The surface that the nanobody covered, on a HEPN domain-containing protein from Polyangiaceae, was built mostly from helices, with loops alongside. It combined a hydrophobic patch of valine, alanine and tryptophan with a charged area of arginine, glutamate and aspartate. All structures here came from computation, and every statement about binding was inferred from them without any measurement.

Target sequence: MARSSALTLSTKAADLLSAALRHVRDAEHLLDPAAGYTSPDQAYHLAGYGPECARKATVSLRWLDQAIGHGVETSAADVTAFMLDLDPLARRYDVPMDAARCSALSAWRVEARYQRTGARSRSEAQALCQEAREVVDSVAVALWADGRIAEGHTPW

Starting nanobody: QVQLVESGGGLVQPGGSLRLSCAASGFTLSSQTMSWVRQAPGEGFEWVSSINRRGRTRDGDSAKGRFTTSRDDAKNTLYLQMSNLQPEDTGVYYCATLQHGKGQGYPLSWGQGTQVTVSS

This is the structural model for those sequences.
């Protein structure tokens, strides 16, 4: 049985995976003192998009693709539960982000983009980046290992 | 330089057990998500399991109930304990990780692999 012949990601899903990796990398860069410019607020904001983009990249059901398009800012808990009940592939790559496992991610909201400069400390942003990286890397390597990332769409 | 070296493979009978090791150098293994992947003869790769920085594991369908991923931070080594092995588990096993380092991209690192053969 050829497990490597599993369905590859659509262009939209591959774009989401690429974006997930970029958000985390850019967030980590904004916290690196050696980079010259740092911004904990923007690092915190960007890092939170990583896990949502990665999770949505695993969705295989066509009608959920439309929910992703409008649901980027929708409650992740509601969309996630619905996707996991209906999409076996999303279930395979699910990385739980509940408060016990991911306290920083569970508190993140897209409204962080409206917060004043200085609202987020370096340590808060670092904690979110660490959790976000764990989720995104786990999803990306599993998708790669299962042959779901088509040649020409690798995000690395 | 990042290096991953898998070992511990071998020939076992169906129902047998093996423990694979992945020795990491050039980075702290516990600072990144680590994964086990495998490749059966003539097949593509398959995700087996992952372990995060805090030691929590996630298993692919083939590993659930039979394989356990762990690590020893003092030895900078990742382990895969495999039990109740079946001929379908035959293949080359690799450890893998994405590097989020300086410079370009997100280089994927994996080793040369270790052969597991389950033969009746």
């Amino acid at each position: 049985m050829a497990r490597s012949s599993a369905l590859t990601l659509s262009t939209k899903a591959a774009d989401l995976l690429s974006a997930a990796l970029r958000h985390v990398r850019d967030a980590e860069h904004l916290l690196d003192p050696a980079a010259g410019y740092t911004s904990p607020d923007q690092a915190y904001h960007l890092a939170g998009y990583g896990p949502e983009c990665a999770r949505k990249a695993t969705v295989s059901l066509r009608w959920l693709d439309q929910a992703i398009g409008h649901g980027v800012e929708t409650s992740a808990a509601d969309v996630t539960a619905f996707m996991l009940d209906l999409d076996p592939l999303a279930r395979r790559y699910d990385v739980p982000m509940d408060a016990a496992r991911c306290s920083a991610l569970s508190a993140w909201r897209v409204e962080a983009r409206y917060q004043r400069t200085g609202a987020r400390s370096r340590s808060e942003a670092q904690a979110l980046c660490q959790e976000a990286r764990e989720v995104v890397d786990s999803v990306a390597v599993a998708l790669w290992a299962d042959g779901r990332i088509a040649e020409g769409h690798t995000p690395w | 330089q990042v290096q991953l070296v898998e070992s511990g493979g071998g020939l076992v009978q169906p129902g047998g057990s093996l423990r694979l090791s992945c020795a990491a150098s050039g980075f702290t293994l516990s600072s990144q998500t680590m994964s086990w992947v495998r490749q059966a003869p003539g097949e593509g790769f398959e995700w087996v399991s992952s372990i995060n920085r805090r030691g929590r594991t996630r298993d692919g369908d083939s590993a659930k109930g039979r394989f356990t991923t762990s690590r020893d931070d003092a030895k900078n080594t990742l382990y895969l304990q495999m039990s109740n092995l079946q001929p379908e588990d035959t293949g080359v096993y690799y450890c893998a990780t994405l590097q989020h380092g300086k410079g370009q991209g997100y280089p994927l690192s994996w080793g040369q692999g270790t052969q597991v053969t389950v033969s009746s």

Numbering runs sequentially along each chain and follows no antibody scheme. At the start, the binder's framework lay over target Trp144 and Ala145. Its CDR2 loop faced target Glu134 and the stretch from Arg92 to Arg101, while CDR3 reached target Arg25, Asp137 and Trp156. Each mutant was built from the best design so far, called the reference, and compared with it.

## Mutant 1: positions 50, 96 and 100

Together, p.Ser50Gln in CDR2 and p.Ala96Tyr and p.His100Gln in CDR3 were predicted to weaken binding greatly. In the reference, binder Ser50 had only grazed target Ser138, and binder Ala96 had just reached target Val141 and Trp144. Binder His100 had rested against target Arg133 and Asp137, with hydrogen bonds to Glu28 and Asp137.

The mutant could not be placed reliably on the target, so its contacts were unknown. Enlarging two small residues may have crowded the interface, but no single change could be blamed. The starting design remained the reference.

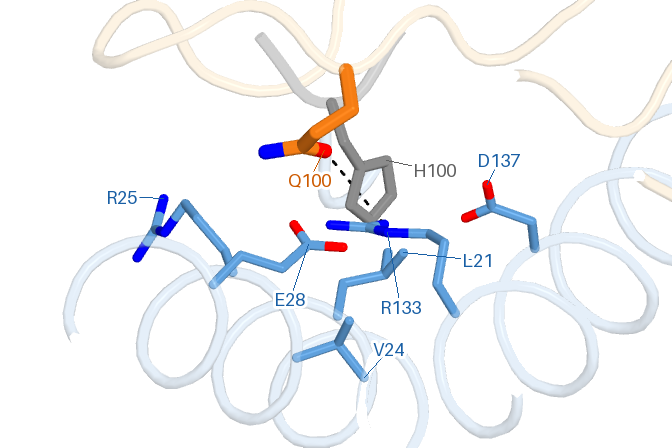
The p.His100Gln change is shown near target Glu28, Arg133 and Asp137, with the old side chain in gray, the new one in orange and target residues in blue. Each close-up shows one of several predicted models, with close polar atoms joined by dashes; the text counts only contacts that most of the models share.

## Mutant 2: positions 54, 98 and 100

The modelled interaction became much weaker with p.Arg54Asn in CDR2 and p.Leu98Met and p.His100Gln in CDR3. Binder Arg54 had formed a salt bridge with target Glu134 and a hydrogen bond to the backbone of target Arg101. Binder Leu98 had nestled against target Asp137, Val141 and Trp156.

Asparagine cannot form that salt bridge, and methionine is more flexible than leucine. Either might have mattered, as might the loss of the histidine, but again no dependable binding arrangement emerged. The changes were dropped.

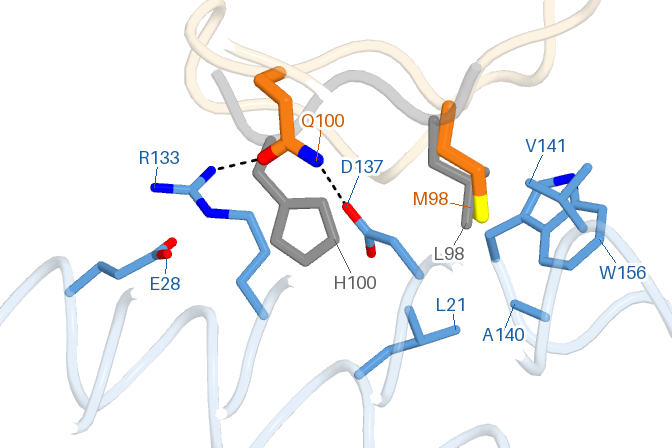
The p.Leu98Met and p.His100Gln changes are shown among target Glu28, Arg133, Asp137, Val141 and Trp156.

## Mutant 3: position 58

On its own, p.Arg58His in CDR2 was predicted to strengthen binding. The arginine had lain against target Val95 and hydrogen-bonded to Ser138 and the backbones of Tyr93 and Asp94. Histidine kept the Val95 contact and the bonds to Ser138 and Asp94, and it leaned on Tyr93 instead of bonding to its backbone.

A shorter, mostly neutral side chain may have suited this site because it is less costly to bury, and because target Arg92 and Arg101 already supplied positive charge nearby. This mutant became the reference.

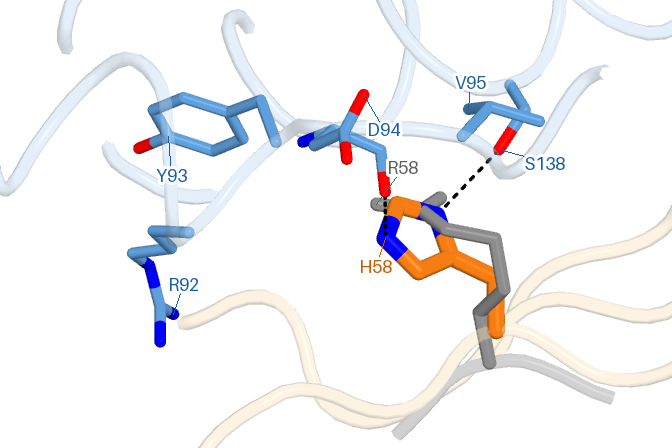
The p.Arg58His change is shown beside target Tyr93, Asp94, Val95 and Ser138.

## Mutant 4: position 108

With p.Leu108Phe in CDR3, the modelled interaction got weaker. Leucine had sat against target Trp144 and Trp156, and phenylalanine touched both as well as Val141. Elsewhere, binder Thr33 lost touch with target Ser138, binder Phe45 left target Ala145, and binder Arg53 lost its salt bridge to target Glu134.

An aromatic ring looks like a natural partner for tryptophans, but its bulk may have shifted the binder slightly. An added contact need not mean a better fit. Leucine was retained.

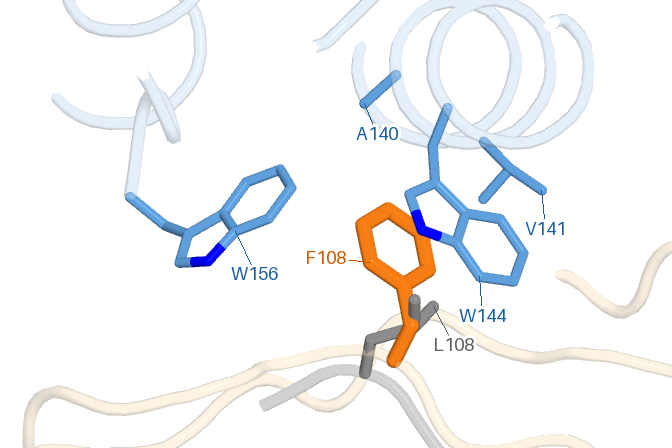
The p.Leu108Phe change is shown with target Val141, Trp144 and Trp156.

## Mutant 5: position 100

Tested alone, p.His100Gln was predicted to weaken binding. In the current reference, this CDR3 histidine lay against target Arg133 and Asp137 and hydrogen-bonded to Asp137. Glutamine gave up those contacts for a hydrogen bond to target Glu28, and the bridge from binder Arg53 to target Glu134 also disappeared.

The flat ring probably combined packing and hydrogen bonding in a way that a flexible amide could not. This change may therefore have contributed to the larger setbacks of mutants 1 and 2. Histidine stayed.

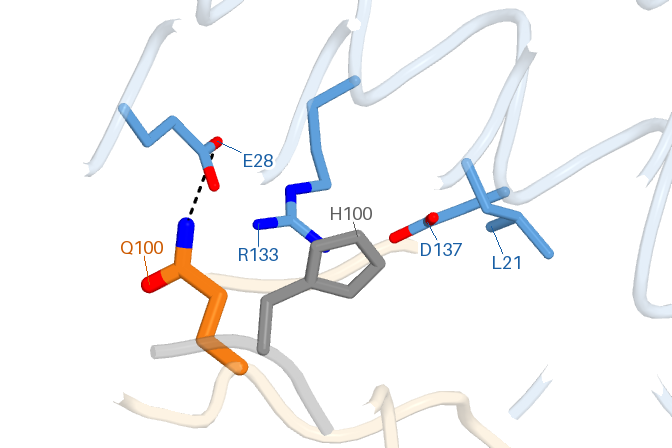
The p.His100Gln change is shown with target Glu28, Arg133 and Asp137.

## Mutant 6: position 32

The CDR1 change p.Gln32Glu made the modelled interaction weaker. Glutamine had hydrogen-bonded to target Arg133, yet glutamate formed no lasting contact with the target, despite carrying the opposite charge to that arginine. Binder Asn52 gained a hydrogen bond to target Glu134, while binder Leu108 slipped off target Trp156.

Target Glu134 and Asp137 lie close to Arg133 and may have made a negative charge unwelcome from this direction. The reference was unchanged.

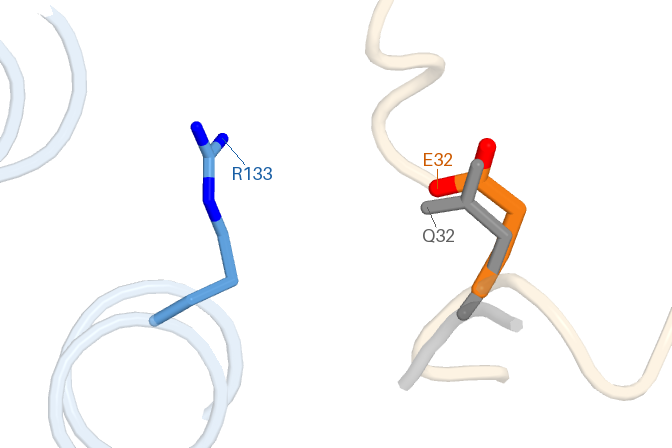
The p.Gln32Glu change is shown near target Arg133.

## Mutant 7: position 33

Another CDR1 change, p.Thr33Lys, was predicted to weaken binding sharply. Threonine had sat directly against target Ser138, whereas the lysine mutant had no trustworthy position on the target. Acidic residues nearby might have seemed inviting, but a long, charged side chain probably fitted poorly so close to the helix. Threonine was kept.

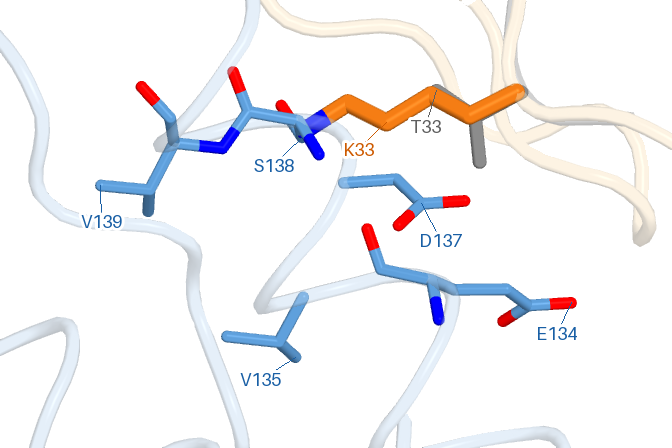
The p.Thr33Lys variant is laid onto the earlier design's pose, near target Glu134, Asp137 and Ser138.

## Mutant 8: position 52

The modelled interaction got far weaker after p.Asn52Tyr in CDR2. Asparagine had touched target Glu134, and tyrosine extended to Val95 and Ser138 as well. Meanwhile, binder Thr33 lost its own contact with target Ser138, and binder Arg53 lost its bridge to target Glu134.

The large ring may have wedged between the target's loop and helix, displacing its neighbours. The change was not carried forward.

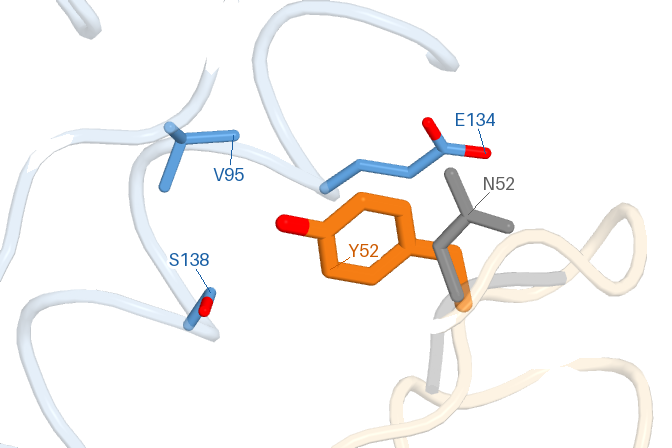
The p.Asn52Tyr change is shown with target Val95, Glu134 and Ser138.

## Mutant 9: positions 31, 56 and 106

The combination of p.Ser31Ile in CDR1, p.Arg56Asn in CDR2 and p.Tyr106Asp in CDR3 was predicted to strengthen binding. Binder position 31 made no persistent contact before or after. Binder Arg56 had pressed against the like-charged target Arg101, and asparagine preserved the contact without the charge.

Binder Tyr106 had lain on target Leu21 and Arg25, hydrogen-bonding to the backbones of Leu21 and Arg22. Aspartate kept the Arg25 contact and formed salt bridges with target Arg25 and Arg133. Binder His58 also gained a bond to the backbone of target Arg92.

Better charge matching was a plausible explanation, although no change was tested separately. The bridge from binder Arg53 to target Glu134 vanished here too, so its loss was a poor explanation for earlier setbacks. All three changes entered the reference.

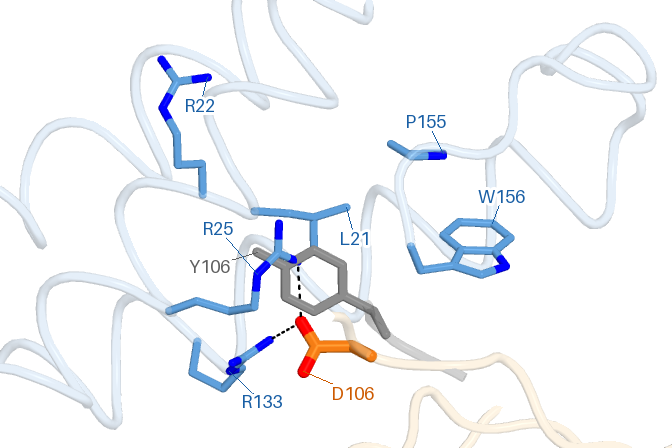
The p.Tyr106Asp change is shown with target Leu21, Arg22, Arg25 and Arg133.

## Mutant 10: position 58

Predicted binding was essentially unchanged by p.His58Asn. The CDR2 histidine had bonded to the backbones of target Arg92 and Asp94 and rested on Tyr93 and Val95. Of these, asparagine kept only Val95, but it hydrogen-bonded to target Arg101, as did the backbone of binder Thr57. The new bonds may have offset those lost. With nothing gained, histidine stayed.

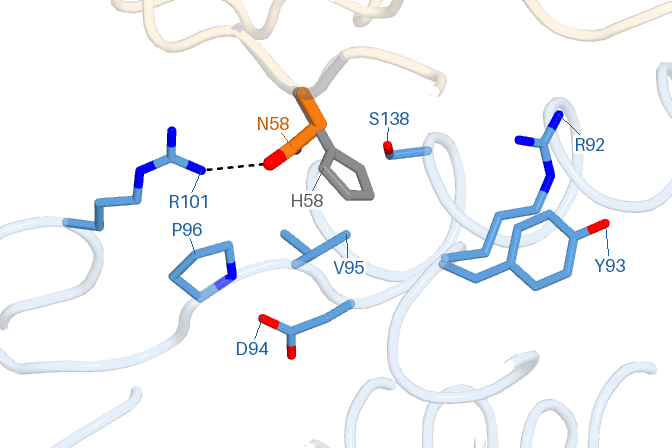
The p.His58Asn change is shown with target Arg92, Tyr93, Asp94, Val95 and Arg101.

## Mutant 11: position 58

With p.His58Val, the modelled interaction again held level. Valine touched only target Val95, and the backbone of binder Thr57 once more bonded to target Arg101. Since valine's side chain cannot form hydrogen bonds, those of histidine appeared dispensable. What the three tolerated residues shared was less length and charge than arginine. The reference stood.

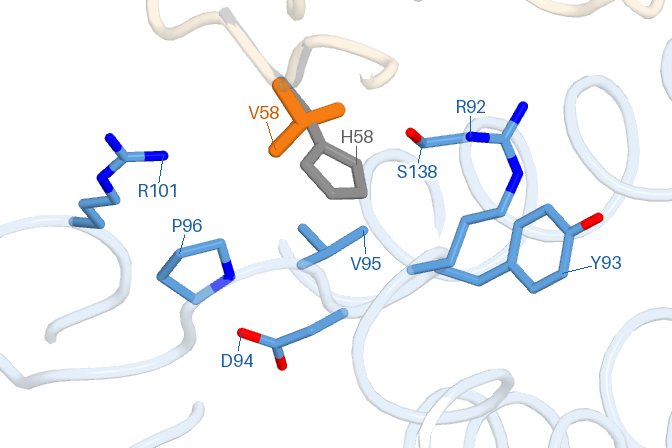
The p.His58Val change is shown with target Arg92, Tyr93, Asp94, Val95 and Arg101.

## Mutant 12: positions 33, 54 and 107

Combining p.Thr33Arg in CDR1, p.Arg54Thr in CDR2 and p.Pro107Phe in CDR3 was predicted to weaken binding severely. Binder Arg33 kept contact with target Ser138 and added a hydrogen bond to it. Binder Thr54 lost the arginine's links to target Glu134 and Arg101, while binder Phe107, like proline, only brushed target Trp156. Binder Asp106 also lost its bridge to target Arg133.

The result echoed the long, basic residue at position 33 in mutant 7 and the removal of Arg54 in mutant 2, but could not distinguish between these causes. None of the changes was kept.

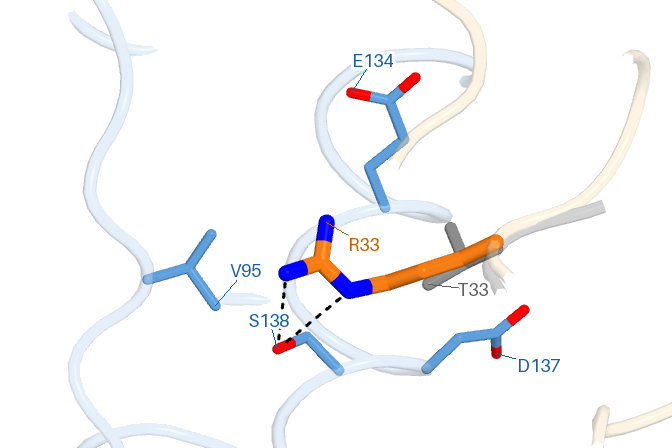
The p.Thr33Arg change is shown with target Val95, Glu134, Asp137 and Ser138.

## Mutant 13: positions 35, 98 and 108

The modelled interaction stayed about the same with p.Ser35Thr in CDR1 and p.Leu98Ile and p.Leu108Gly in CDR3. Glycine left binder position 108 with only slight contact to target Trp144 and Trp156. Binder Ile98 kept target Val141 and Trp156 and exchanged Asp137 for Ala140 and Trp144, while binder Thr35 settled against target Val141, which serine had merely skimmed.

In the framework, binder Phe45 left target Trp144 and Ala145, but binder Trp47 gained target Ala145 and Tyr93. Neighbouring side chains may thus have made up for the missing leucine. The reference was retained.

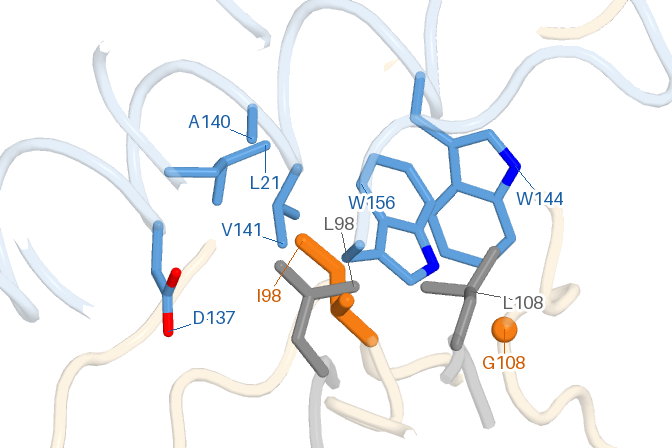
The p.Leu98Ile and p.Leu108Gly changes are shown with target Ala140, Val141, Trp144 and Trp156.

## Mutant 14: positions 56, 105 and 108

Introducing p.Asn56Pro in CDR2 with p.Gly105Leu and p.Leu108Tyr in CDR3 made the modelled interaction much weaker. Binder Pro56 still touched target Arg101, and binder Leu105 lay against target Trp156, which glycine had scarcely reached. Binder Tyr108 kept both target tryptophans, added Val141 and hydrogen-bonded to the backbone of Ala140.

Binder Phe45 lost its contacts, but it had also done so in mutant 13 at no net cost, so contacts alone did not explain the decline. Aromatic bulk at 108 may have hurt, as in mutant 4, and adding proline or removing glycine may have strained the loops. The changes were discarded.

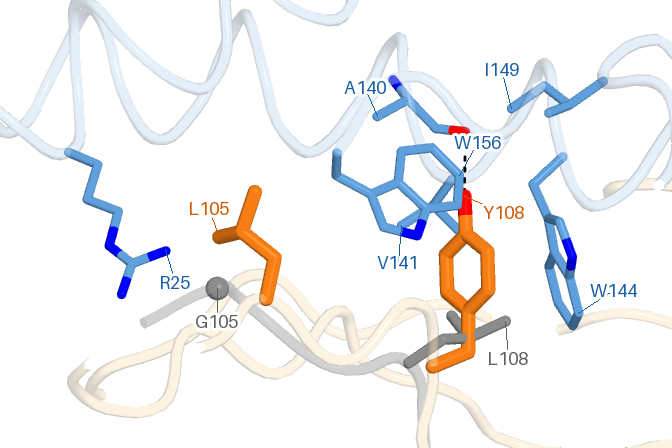
The p.Leu108Tyr and p.Gly105Leu changes are shown with target Arg25, Ala140, Val141, Trp144 and Trp156.

## Mutant 15: position 107

The CDR3 change p.Pro107Gln was predicted to leave binding much as it was. Both residues made only glancing contact with target Trp156. Binder Lys102 gained a salt bridge to target Asp32, but binder Asp106 approached the like-charged target Asp137, and binder Leu98 left target Val141. These shifts may have cancelled out. Proline stayed.

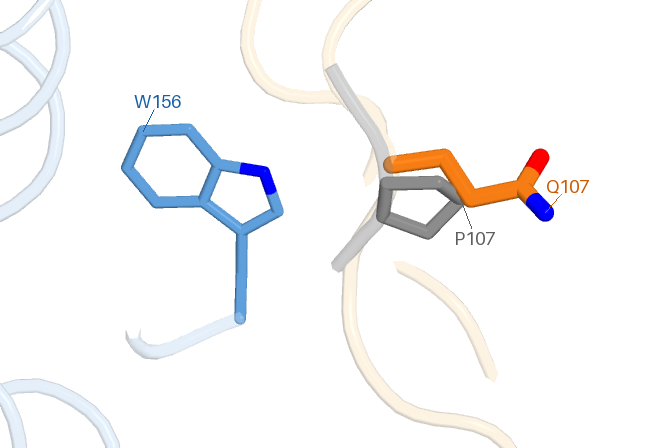
The p.Pro107Gln change is shown beside target Trp156.

## What the predictions favored

The best design was mutant 9, carrying p.Ser31Ile, p.Arg56Asn, p.Arg58His and p.Tyr106Asp. It was predicted to bind much more strongly than the start, and its interface was modelled with confidence.

Final nanobody: QVQLVESGGGLVQPGGSLRLSCAASGFTLSIQTMSWVRQAPGEGFEWVSSINRRGNTHDGDSAKGRFTTSRDDAKNTLYLQMSNLQPEDTGVYYCATLQHGKGQGDPLSWGQGTQVTVSS

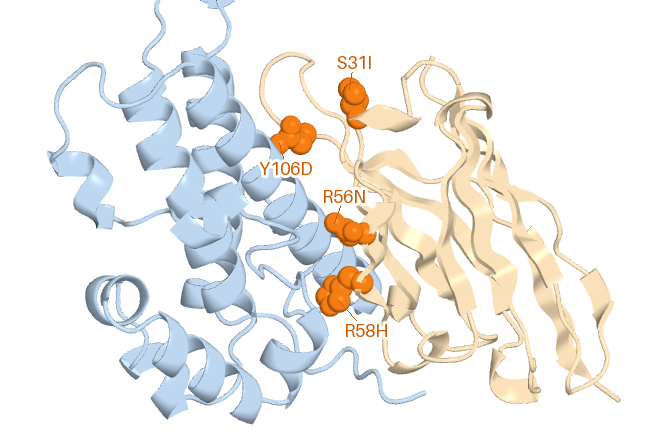
The whole final complex is shown with the target in pale blue, the binder in pale orange and the side chains that differ from the start as orange spheres.

The predictions favored hydrophobic cover of moderate size over target Val141, Trp144, Ala145 and Trp156. Binder Leu98 and Leu108 supplied it, along with framework Val37, Phe45 and Trp110. Framework Glu46, Trp47 and Asp61 also met the target, the last bridging to Arg92, although no framework position was varied.

Around the charged area, the predictions favored histidine at binder position 100 against target Arg133 and Asp137, glutamine over glutamate at 32, and a compact, largely uncharged residue at 58 against target Val95. The best design also paired binder Arg54 with target Glu134, set neutral Asn56 beside target Arg101, and placed Asp106 between target Arg25 and Arg133. Support for those three choices came only from combined changes.

The changes to avoid, according to the models, were long basic side chains at binder position 33 and aromatic rings at 52 or 108. At those positions the smaller originals fared better, even when the larger replacements touched more of the target.